# A helical minibinder against a Paenibacillaceae glycolipid-binding domain

The target is a glycolipid-binding domain-containing protein from Paenibacillaceae, and the sequence used here may be just one domain of it.

Target sequence: MLPADMVWRPSTGIGYEHVKVREENNQILIDSIVIGSQNTNDIFRVKYDIVLDKSWVTRAVAIRYLGEDQVLRLSSDGNGIWKDEQGQVIPELSGCVDIDLSCTSFTNTLPINRLSYEPLQQQEIQVVYISAADLSYKQVEQNYTLLESGKESSVFRYQSGNFTENITVDSNGIVVLYPNLFYREMGPDAR

The site spans several strands and their neighboring loops, mixing aromatic, polar and charged side chains. The binder has 65 residues and lays its third helix across this surface, with its first helix at one edge.

Starting binder: MQEVLEEARAMLKESKESGEESPEEALQRAEDMHDEYVEENGNMGEKAADLLLMYLYQILNQYFS

Predicted structure:
Amino acid sequence: MLPADMVWRPSTGIGYEHVKVREENNQILIDSIVIGSQNTNDIFRVKYDIVLDKSWVTRAVAIRYLGEDQVLRLSSDGNGIWKDEQGQVIPELSGCVDIDLSCTSFTNTLPINRLSYEPLQQQEIQVVYISAADLSYKQVEQNYTLLESGKESSVFRYQSGNFTENITVDSNGIVVLYPNLFYREMGPDAR
Amino acid sequence: MQEVLEEARAMLKESKESGEESPEEALQRAEDMHDEYVEENGNMGEKAADLLLMYLYQILNQYFS
């Protein structure tokens, strides 16, 4: 059903994201390594892991820089309650279902696959936005609108604040193109 | 983004060679440069801004780690 391996590249510079997908015990397990550089001396290496249920609802995320001890770990009951690694509720994340990681376009797939969209229906969501720059997080409002639906691909309008961009996904709802930032190089219907 | 990264590299190299700036001061200058660029490019999304910051932090680590 889902491809086991997918690869994205940044639109500028040198880099690579490999996502490995596994399905176990009615969960979808996402494991990714992201390497990026615009030139020499600015290479980053990030690893993230996501646990999703069968409905694409996020249950856990971990993100870290390779070779460093710091790890951000968050978990969710799938109904808007989020907890830190110590099991303490994080009230400022109340009501969020999806995450969005700044180092990848893969996580834009999450609300696309979790929700159902009528043509041109805008869905307003609250997400846990995680900055890979400093491993911080916050709640942000985002909007997704289904603009085009085709047999092999669909186009969604993504909005956050004043930013708007059209994201292309494949027939599995997985991002193929995040214009000017990321494109998928390997996987079904890869560009 | 390339343009601002090249400017940051030049400024941090000069700072390292002079020895007159602390790592904390260099970090603040890099973050100010990032914030100014993002403000000047107001249609820049959060992911693009964060990606730029990720690169800037790696450059800073190279010069001051």
């Amino acid at each position: 059903m889902l491809p086991a391996d997918m690869v994205w590249r940044p639109s500028t510079g040198i880099g690579y994201e490999h996502v490995k997908v596994r399905e176990e015990n009615n969960q979808i397990l996402i494991d990714s390594i992201v390497i990026g550089s615009q030139n020499t001396n600015d290479i980053f290496r990030v690893k993230y892991d996501i646990v999703l249920d069968k409905s694409w609802v996020t249950r856990a995320v971990a993100i870290r820089y390779l070779g460093e001890d710091q790890v951000l770990r968050l978990s969710s009951d799938g109904n808007g309650i989020w907890k830190d690694e110590q099991g303490q509720v994080i009230p400022e994340l109340s009501g969020c279902v999806d995450i969005d990681l700044s180092c990848t376009s893969f996580t834009n797939t999450l609300p696309i696959n979790r929700l159902s969209y009528e043509p041109l229906q805008q869905q307003e969501i609250q997400v846990v936005y995680i900055s890979a720059a400093d491993l911080s997080y916050k709640q942000v409002e985002q909007n997704y609108t289904l603009l085009e639906s085709g047999k092999e691909s669909s186009v969604f309008r993504y909005q956050s604040g004043n930013f708007t961009e059209n994201i292309t996904v494949d027939s599995n709802g997985i991002v193929v193109l995040y214009p000017n930032l990321f494109y998928r190089e390997m996987g079904p219907d890869a560009r | 983004m390339q343009e601002v990264l090249e400017e940051a590299r030049a400024m941090l190299k000069e700072s390292k060679e002079s020895g007159e700036e602390s790592p904390e001061e260099a970090l603040q200058r890099a973050e100010d440069m990032h914030d100014e660029y993002v403000e000047e490019n107001g249609n820049m999304g959060e992911k693009a801004a964060d990606l730029l910051l990720m690169y800037l932090y790696q450059i800073l680590n190279q010069y001051f780690s």

None of these binders has been made or assayed, so every structure and outcome is a prediction. Each trial applies binder mutations to the baseline, the best design so far.

## The beginning of helix 3

Trial 1. What happens with E46→Q and K47→I?

Result: The pair is predicted to be strongly deleterious, and no reliable pose emerges. In the baseline, binder E46 forms a salt bridge with target K138. Binder K47 pairs with target D100 and hydrogen-bonds to N108 and the backbone of L101 and T104. Isoleucine cannot make these polar bonds, a plausible cause, although E46 also loses its charge.

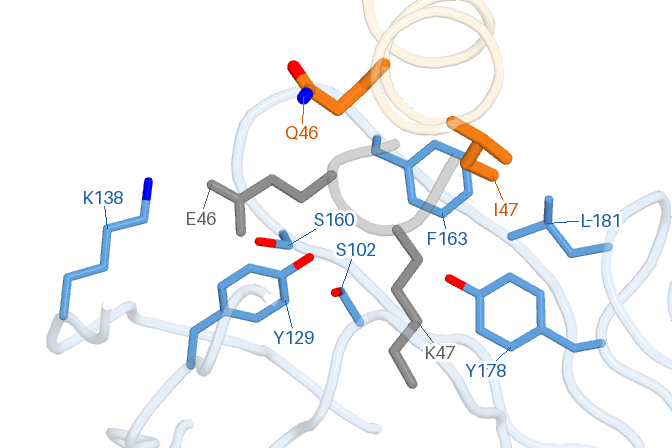
K47→I and E46→Q on the baseline pose near target S102, Y129, K138 and Y178, with old side chains gray, new ones orange and target residues blue. Only one of the repeated predictions is pictured each time, with dashes for its possible hydrogen bonds; some don't hold up in repeat predictions, and the text doesn't count them.

Trial 2. How does the design respond to K47→E with L51→F?

Result: It falls far behind in the prediction, with no dependable binding pose. Glutamate would bring a negative charge toward target D100 and the backbone oxygens that suit lysine. Phenylalanine might also crowd the patch of target F44, L181 and F182 where binder L51 sits. Either could be responsible.

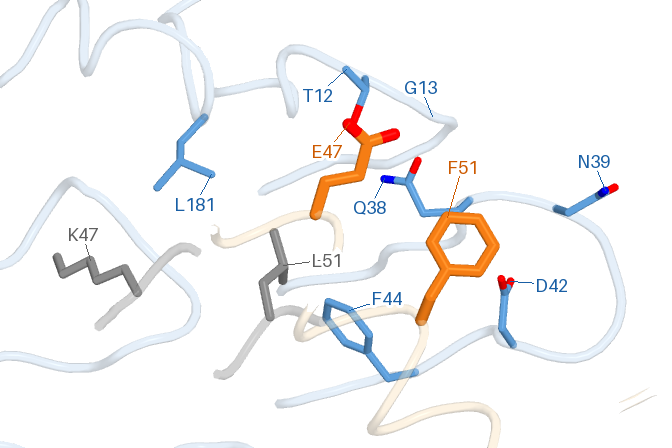
K47→E and L51→F on the baseline pose, with target Q38, D42, F44 and L181.

Trial 3. What do E46→M, Q58→R and N61→K do together?

Result: The combination is predicted to be neutral, so the baseline stays. Binder M46 gives up the salt bridge to target K138, keeps its backbone hydrogen bond to Y129, and packs against Y129 and V140. Farther along the helix, binder R58 and K61 both pair with target E68, while R58 also reaches Y65 and the I43 backbone. The contacts do not explain why these additions bring no net gain.

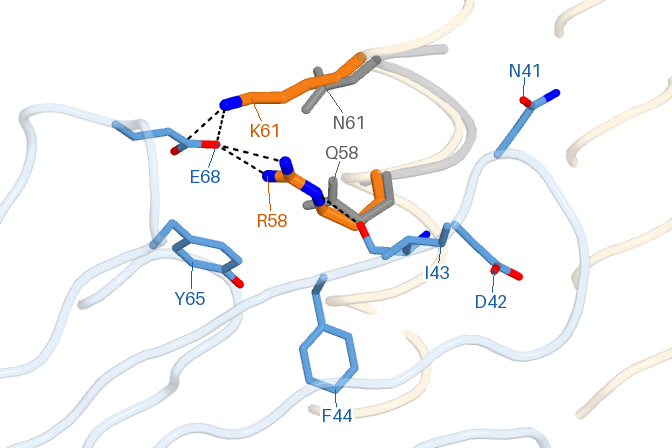
Q58→R and N61→K beside target I43, F44, Y65 and E68.

Trial 4. Where do N43→L, E46→G and L51→F leave the design?

Result: The modelled interface deteriorates sharply, and the binder adopts a different pose. Binder L43, in the loop before helix 3, now rests on target F163, but G46 only grazes Y129. Binder F51 keeps target L181 and F182 while trading F44 for P10 and T12. The larger ring may displace the helix, or the flexible glycine may loosen its start.

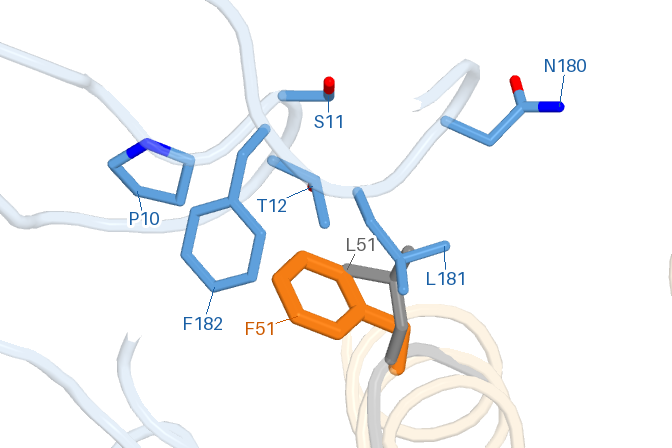
L51→F with the old binder laid onto the new pose, near target P10, T12, L181 and F182.

## Helix 3 and its neighbor, helix 1

Trial 5. What follows from E6→V, D50→N and L53→G?

Result: These mutations are predicted to destabilize the complex severely, leaving no trustworthy pose. Baseline D50 hydrogen-bonds to target S102, Y129 and S131, whose hydroxyls suit a carboxylate and may be served less well by an amide. However, valine also cannot replace the hydrogen bond from binder E6 to target N39. Glycine removes the side chain that covered target A133 and tends to weaken helices.

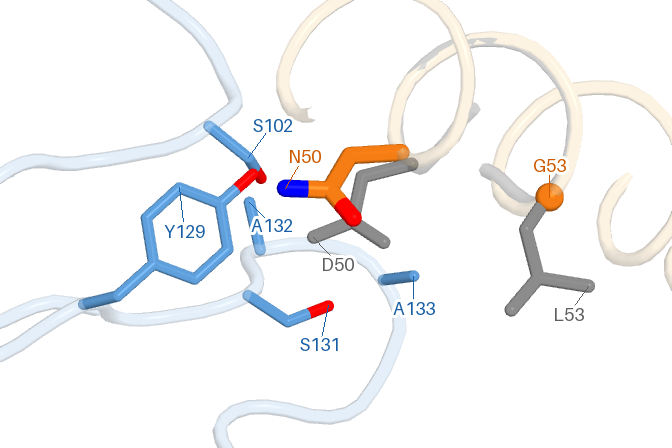
D50→N and L53→G on the baseline pose, near target S102, Y129, S131 and A133.

Trial 6. How do Q2→L, D50→Y and I59→F fare?

Result: The variant scores far below the baseline, and its placement is uncertain. Tyrosine is probably too bulky for the hydroxyl-lined spot that binder D50 occupies. Leucine also cannot hydrogen-bond to target Q38 as binder Q2 does, and F59 puts a larger group where isoleucine meets target D42, so the cause remains open.

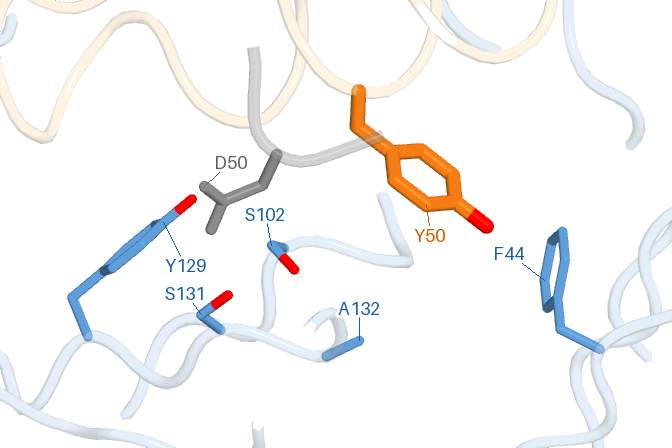
D50→Y with target F44, S102, Y129, S131 and A132.

Trial 7. What is the effect of R9→S and Y55→W?

Result: The predicted effect is heavily deleterious. Binder R9 rests on target N39 and pairs with D42, whereas the short serine makes no lasting contact. Binder Y55 lies against target G36, S37, Q38, D42 and F44 and hydrogen-bonds to Q38, but tryptophan retains only the Q38 packing. Binder L51 and M54 also lose target F44 and C103, respectively, suggesting a wider disturbance that a new bond from binder Q58 to the target D42 backbone does not offset.

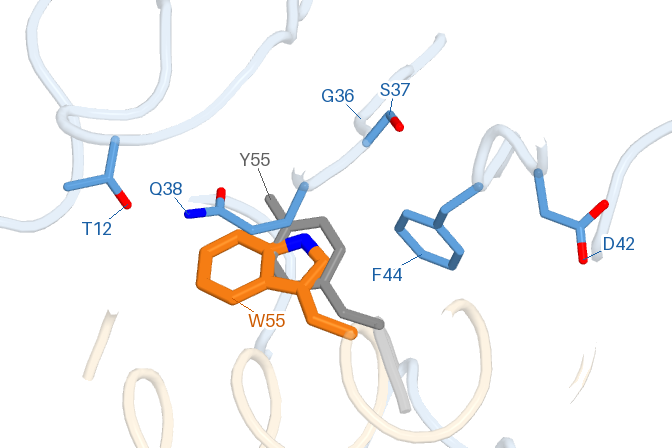
Y55→W among target G36, S37, Q38, D42 and F44.

Trial 8. What changes with Y57→D and Q58→M?

Result: The design comes out well behind in the prediction. Binder M58 preserves glutamine's packing on target D42, I43 and F44, but D57 abandons target A133. Binder L53 loses A133 too, M54 loses target C103, and Y55 moves its hydrogen bond from target Q38 to the S37 backbone. Putting a charge in place of the ring beside a nonpolar alanine is the likelier problem, though it is not tested alone.

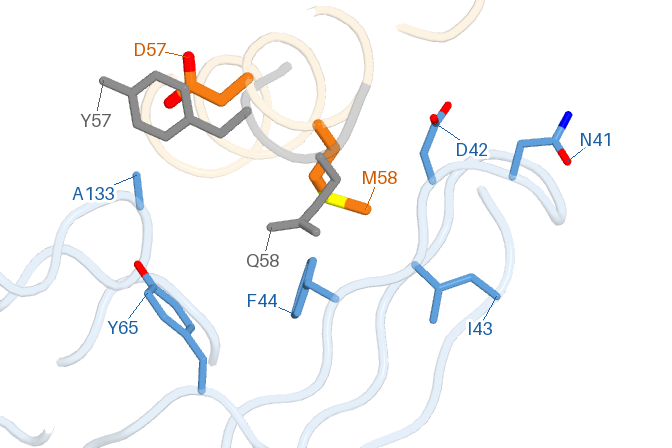
Q58→M and Y57→D near target D42, I43, F44 and A133.

Trial 9. How does the complex take R9→F and E46→S?

Result: It is predicted to be greatly destabilized, and no convincing pose is found. Phenylalanine cannot replace binder R9's salt bridge to target D42. Serine at 46 is probably too short either to reach target K138 or to cover Y129 as glutamate and methionine do.

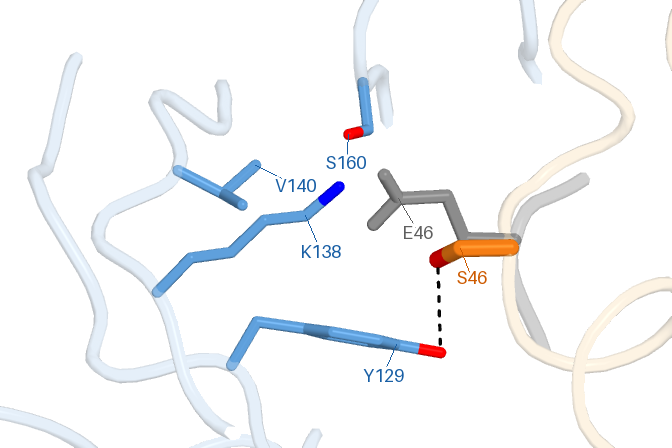
E46→S near target Y129, K138, V140 and S160.

## The two ends of helix 3

Trial 10. What comes of I59→L, N61→K and Q62→S?

Result: The modelled interface improves, and all three mutations enter the baseline. Where binder I59 rested on target D42, L59 packs on N41 and makes a backbone-to-backbone hydrogen bond with it. Binder S62 keeps glutamine's contact with target N41 and adds a bond to its backbone. Binder N61 had no consistent partner, while K61 pairs with target E68. The helix end appears better seated, but K61 also features in neutral trial 3, and no single mutation can take the credit.

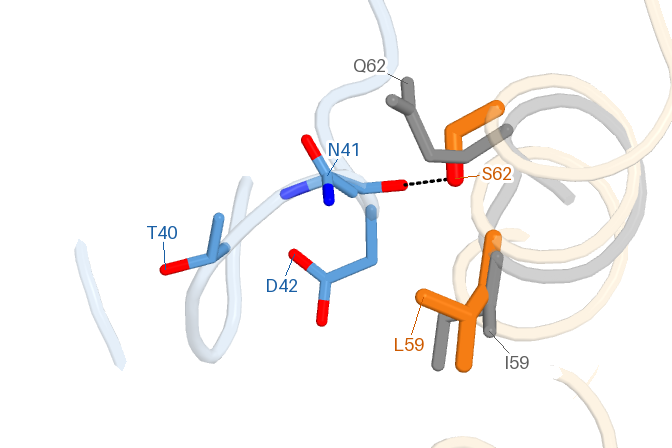
I59→L and Q62→S beside target T40, N41 and D42.

Trial 11. What happens with K47→A, A48→S and L59→M?

Result: This set scores far below the new baseline and yields no credible pose. Alanine removes both the amine that binder K47 offers target D100 and the chain it lays against S102 and Y178. Binder A48 only brushes target L181, and methionine resembles the leucine beside target N41, so losing lysine is the leading suspect.

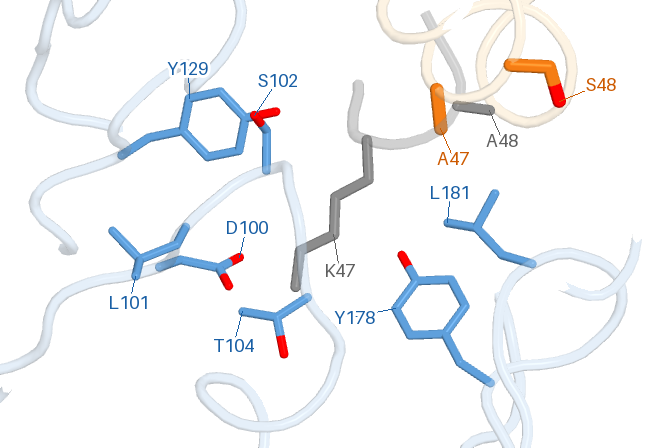
K47→A and A48→S on the baseline pose, near target D100, S102, Y178 and L181.

Trial 12. How do K47→Q and L59→N compare with the baseline?

Result: They are predicted to be strongly deleterious, with the pose unresolved. Glutamine can donate hydrogen bonds but cannot form a salt bridge with target D100, and N59 may alter the packing on target N41. Isoleucine, glutamate, alanine and glutamine at binder position 47 all accompany large losses. This suggests a need for lysine's charge and reach, although each comes with other mutations.

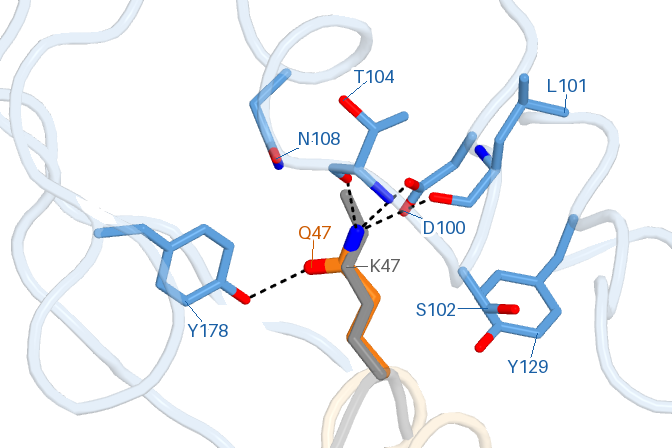
K47→Q among target D100, L101, T104, N108 and Y178.

Trial 13. What do A30→V and E46→M bring?

Result: The pair is predicted to be beneficial and joins the baseline. Binder M46 again exchanges the salt bridge to target K138 for packing on V140, while keeping its hold on Y129. A long nonpolar chain seems to suit that surface. Binder position 30, in helix 2, makes no persistent target contact before or after, but valine could act through the fold. Since M46 also appears in neutral trial 3, the gain cannot be assigned to it alone.

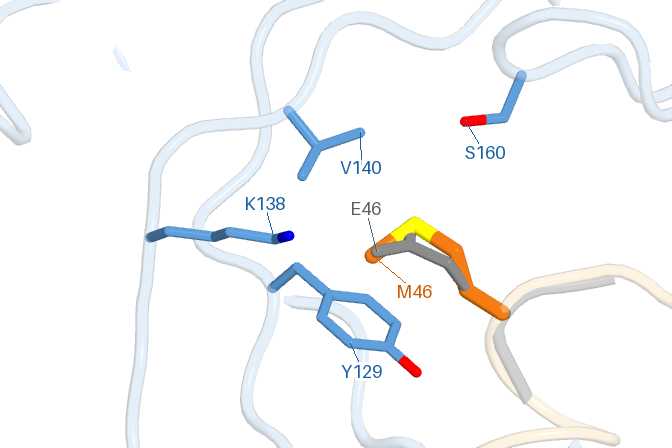
E46→M near target Y129, K138, V140 and S160.

## The middle of the binding face

Trial 14. What is the outcome of R9→L with D50→S?

Result: The modelled interface deteriorates badly. In this baseline, binder R9 packs on target N39 and hydrogen-bonds to the T40 backbone, and leucine does neither. Binder S50 bonds to target S102 and S131 but loses aspartate's packing and its bond to Y129. Binder L59 and S62 pick up target D42, while E6, L51 and Y55 lose target N39, F182 and G36, respectively. Hydrogen bonding alone may not replace aspartate's fit, though losing arginine could matter as much.

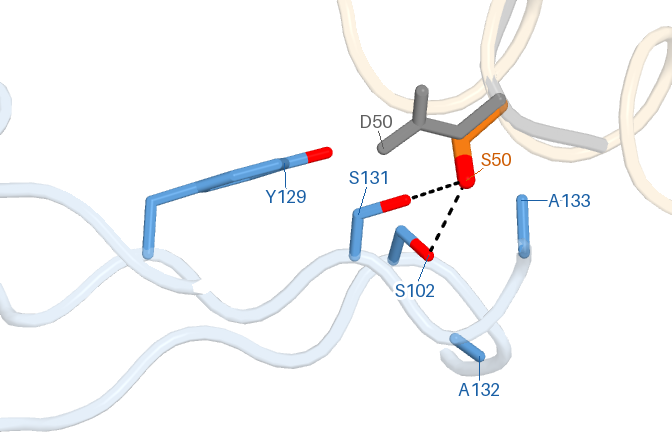
D50→S with target S102, Y129, S131, A132 and A133.

Trial 15. How does the design fare with L51→I and Q58→R?

Result: The prediction is essentially unchanged, and neither mutation is kept. Binder I51 holds target L181 and F182 but loses F44, and binder Y55 loses its hydrogen bond to target Q38. Binder R58 again adds contacts with target Y65, E68 and the I43 backbone. Gains and losses may cancel, or arginine may add little with binder K61 also pairing with target E68, as in trial 3.

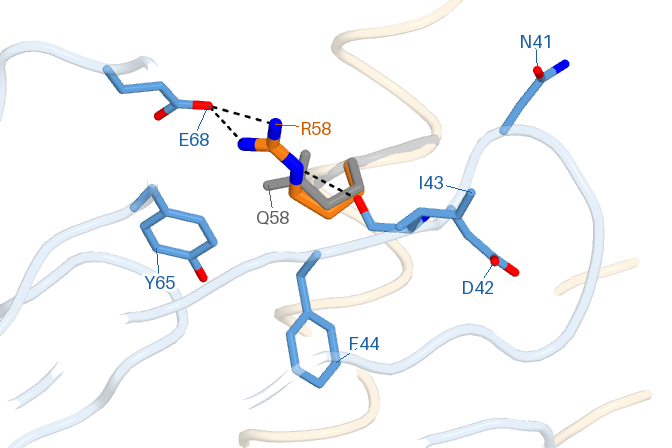
Q58→R beside target I43, F44, Y65 and E68.

## The whole interface

The best design is that of trial 13, carrying A30→V, E46→M, I59→L, N61→K and Q62→S. It comes out ahead of the start in the prediction, and its interface is modelled with confidence.

Final binder: MQEVLEEARAMLKESKESGEESPEEALQRVEDMHDEYVEENGNMGMKAADLLLMYLYQLLKSYFS

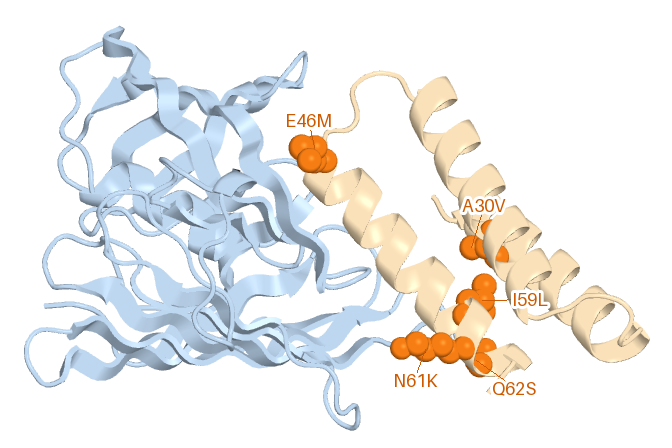
The final complex, with the target pale blue, the binder pale orange and side chains that differ from the start as orange spheres.

Because mutations always come in groups, preferences at single positions are inferences. The predictions favor a helix anchored by lysine at 47, facing target D100, and aspartate at 50, among target S102, Y129 and S131. Next to these, they favor methionine at 46 over target Y129 and V140, and leucine at 51 against target F44, L181 and F182, with isoleucine tolerated.

Along the helix, the best model keeps binder L53, M54 and Y57 around target A133, and Y55 against target G36 to Q38. Its far end places binder L59 and S62 at target N41, and K61 opposite target E68. Arginine at 58 offers no evident advantage over glutamine, while arginine at 9 supplies polar reach from helix 1 to the target's N39 loop.

The predictions argue against replacing binder R9, K47 or D50, shrinking position 46, enlarging the side chains at 51 or 55, or stripping the nonpolar cover from target A133.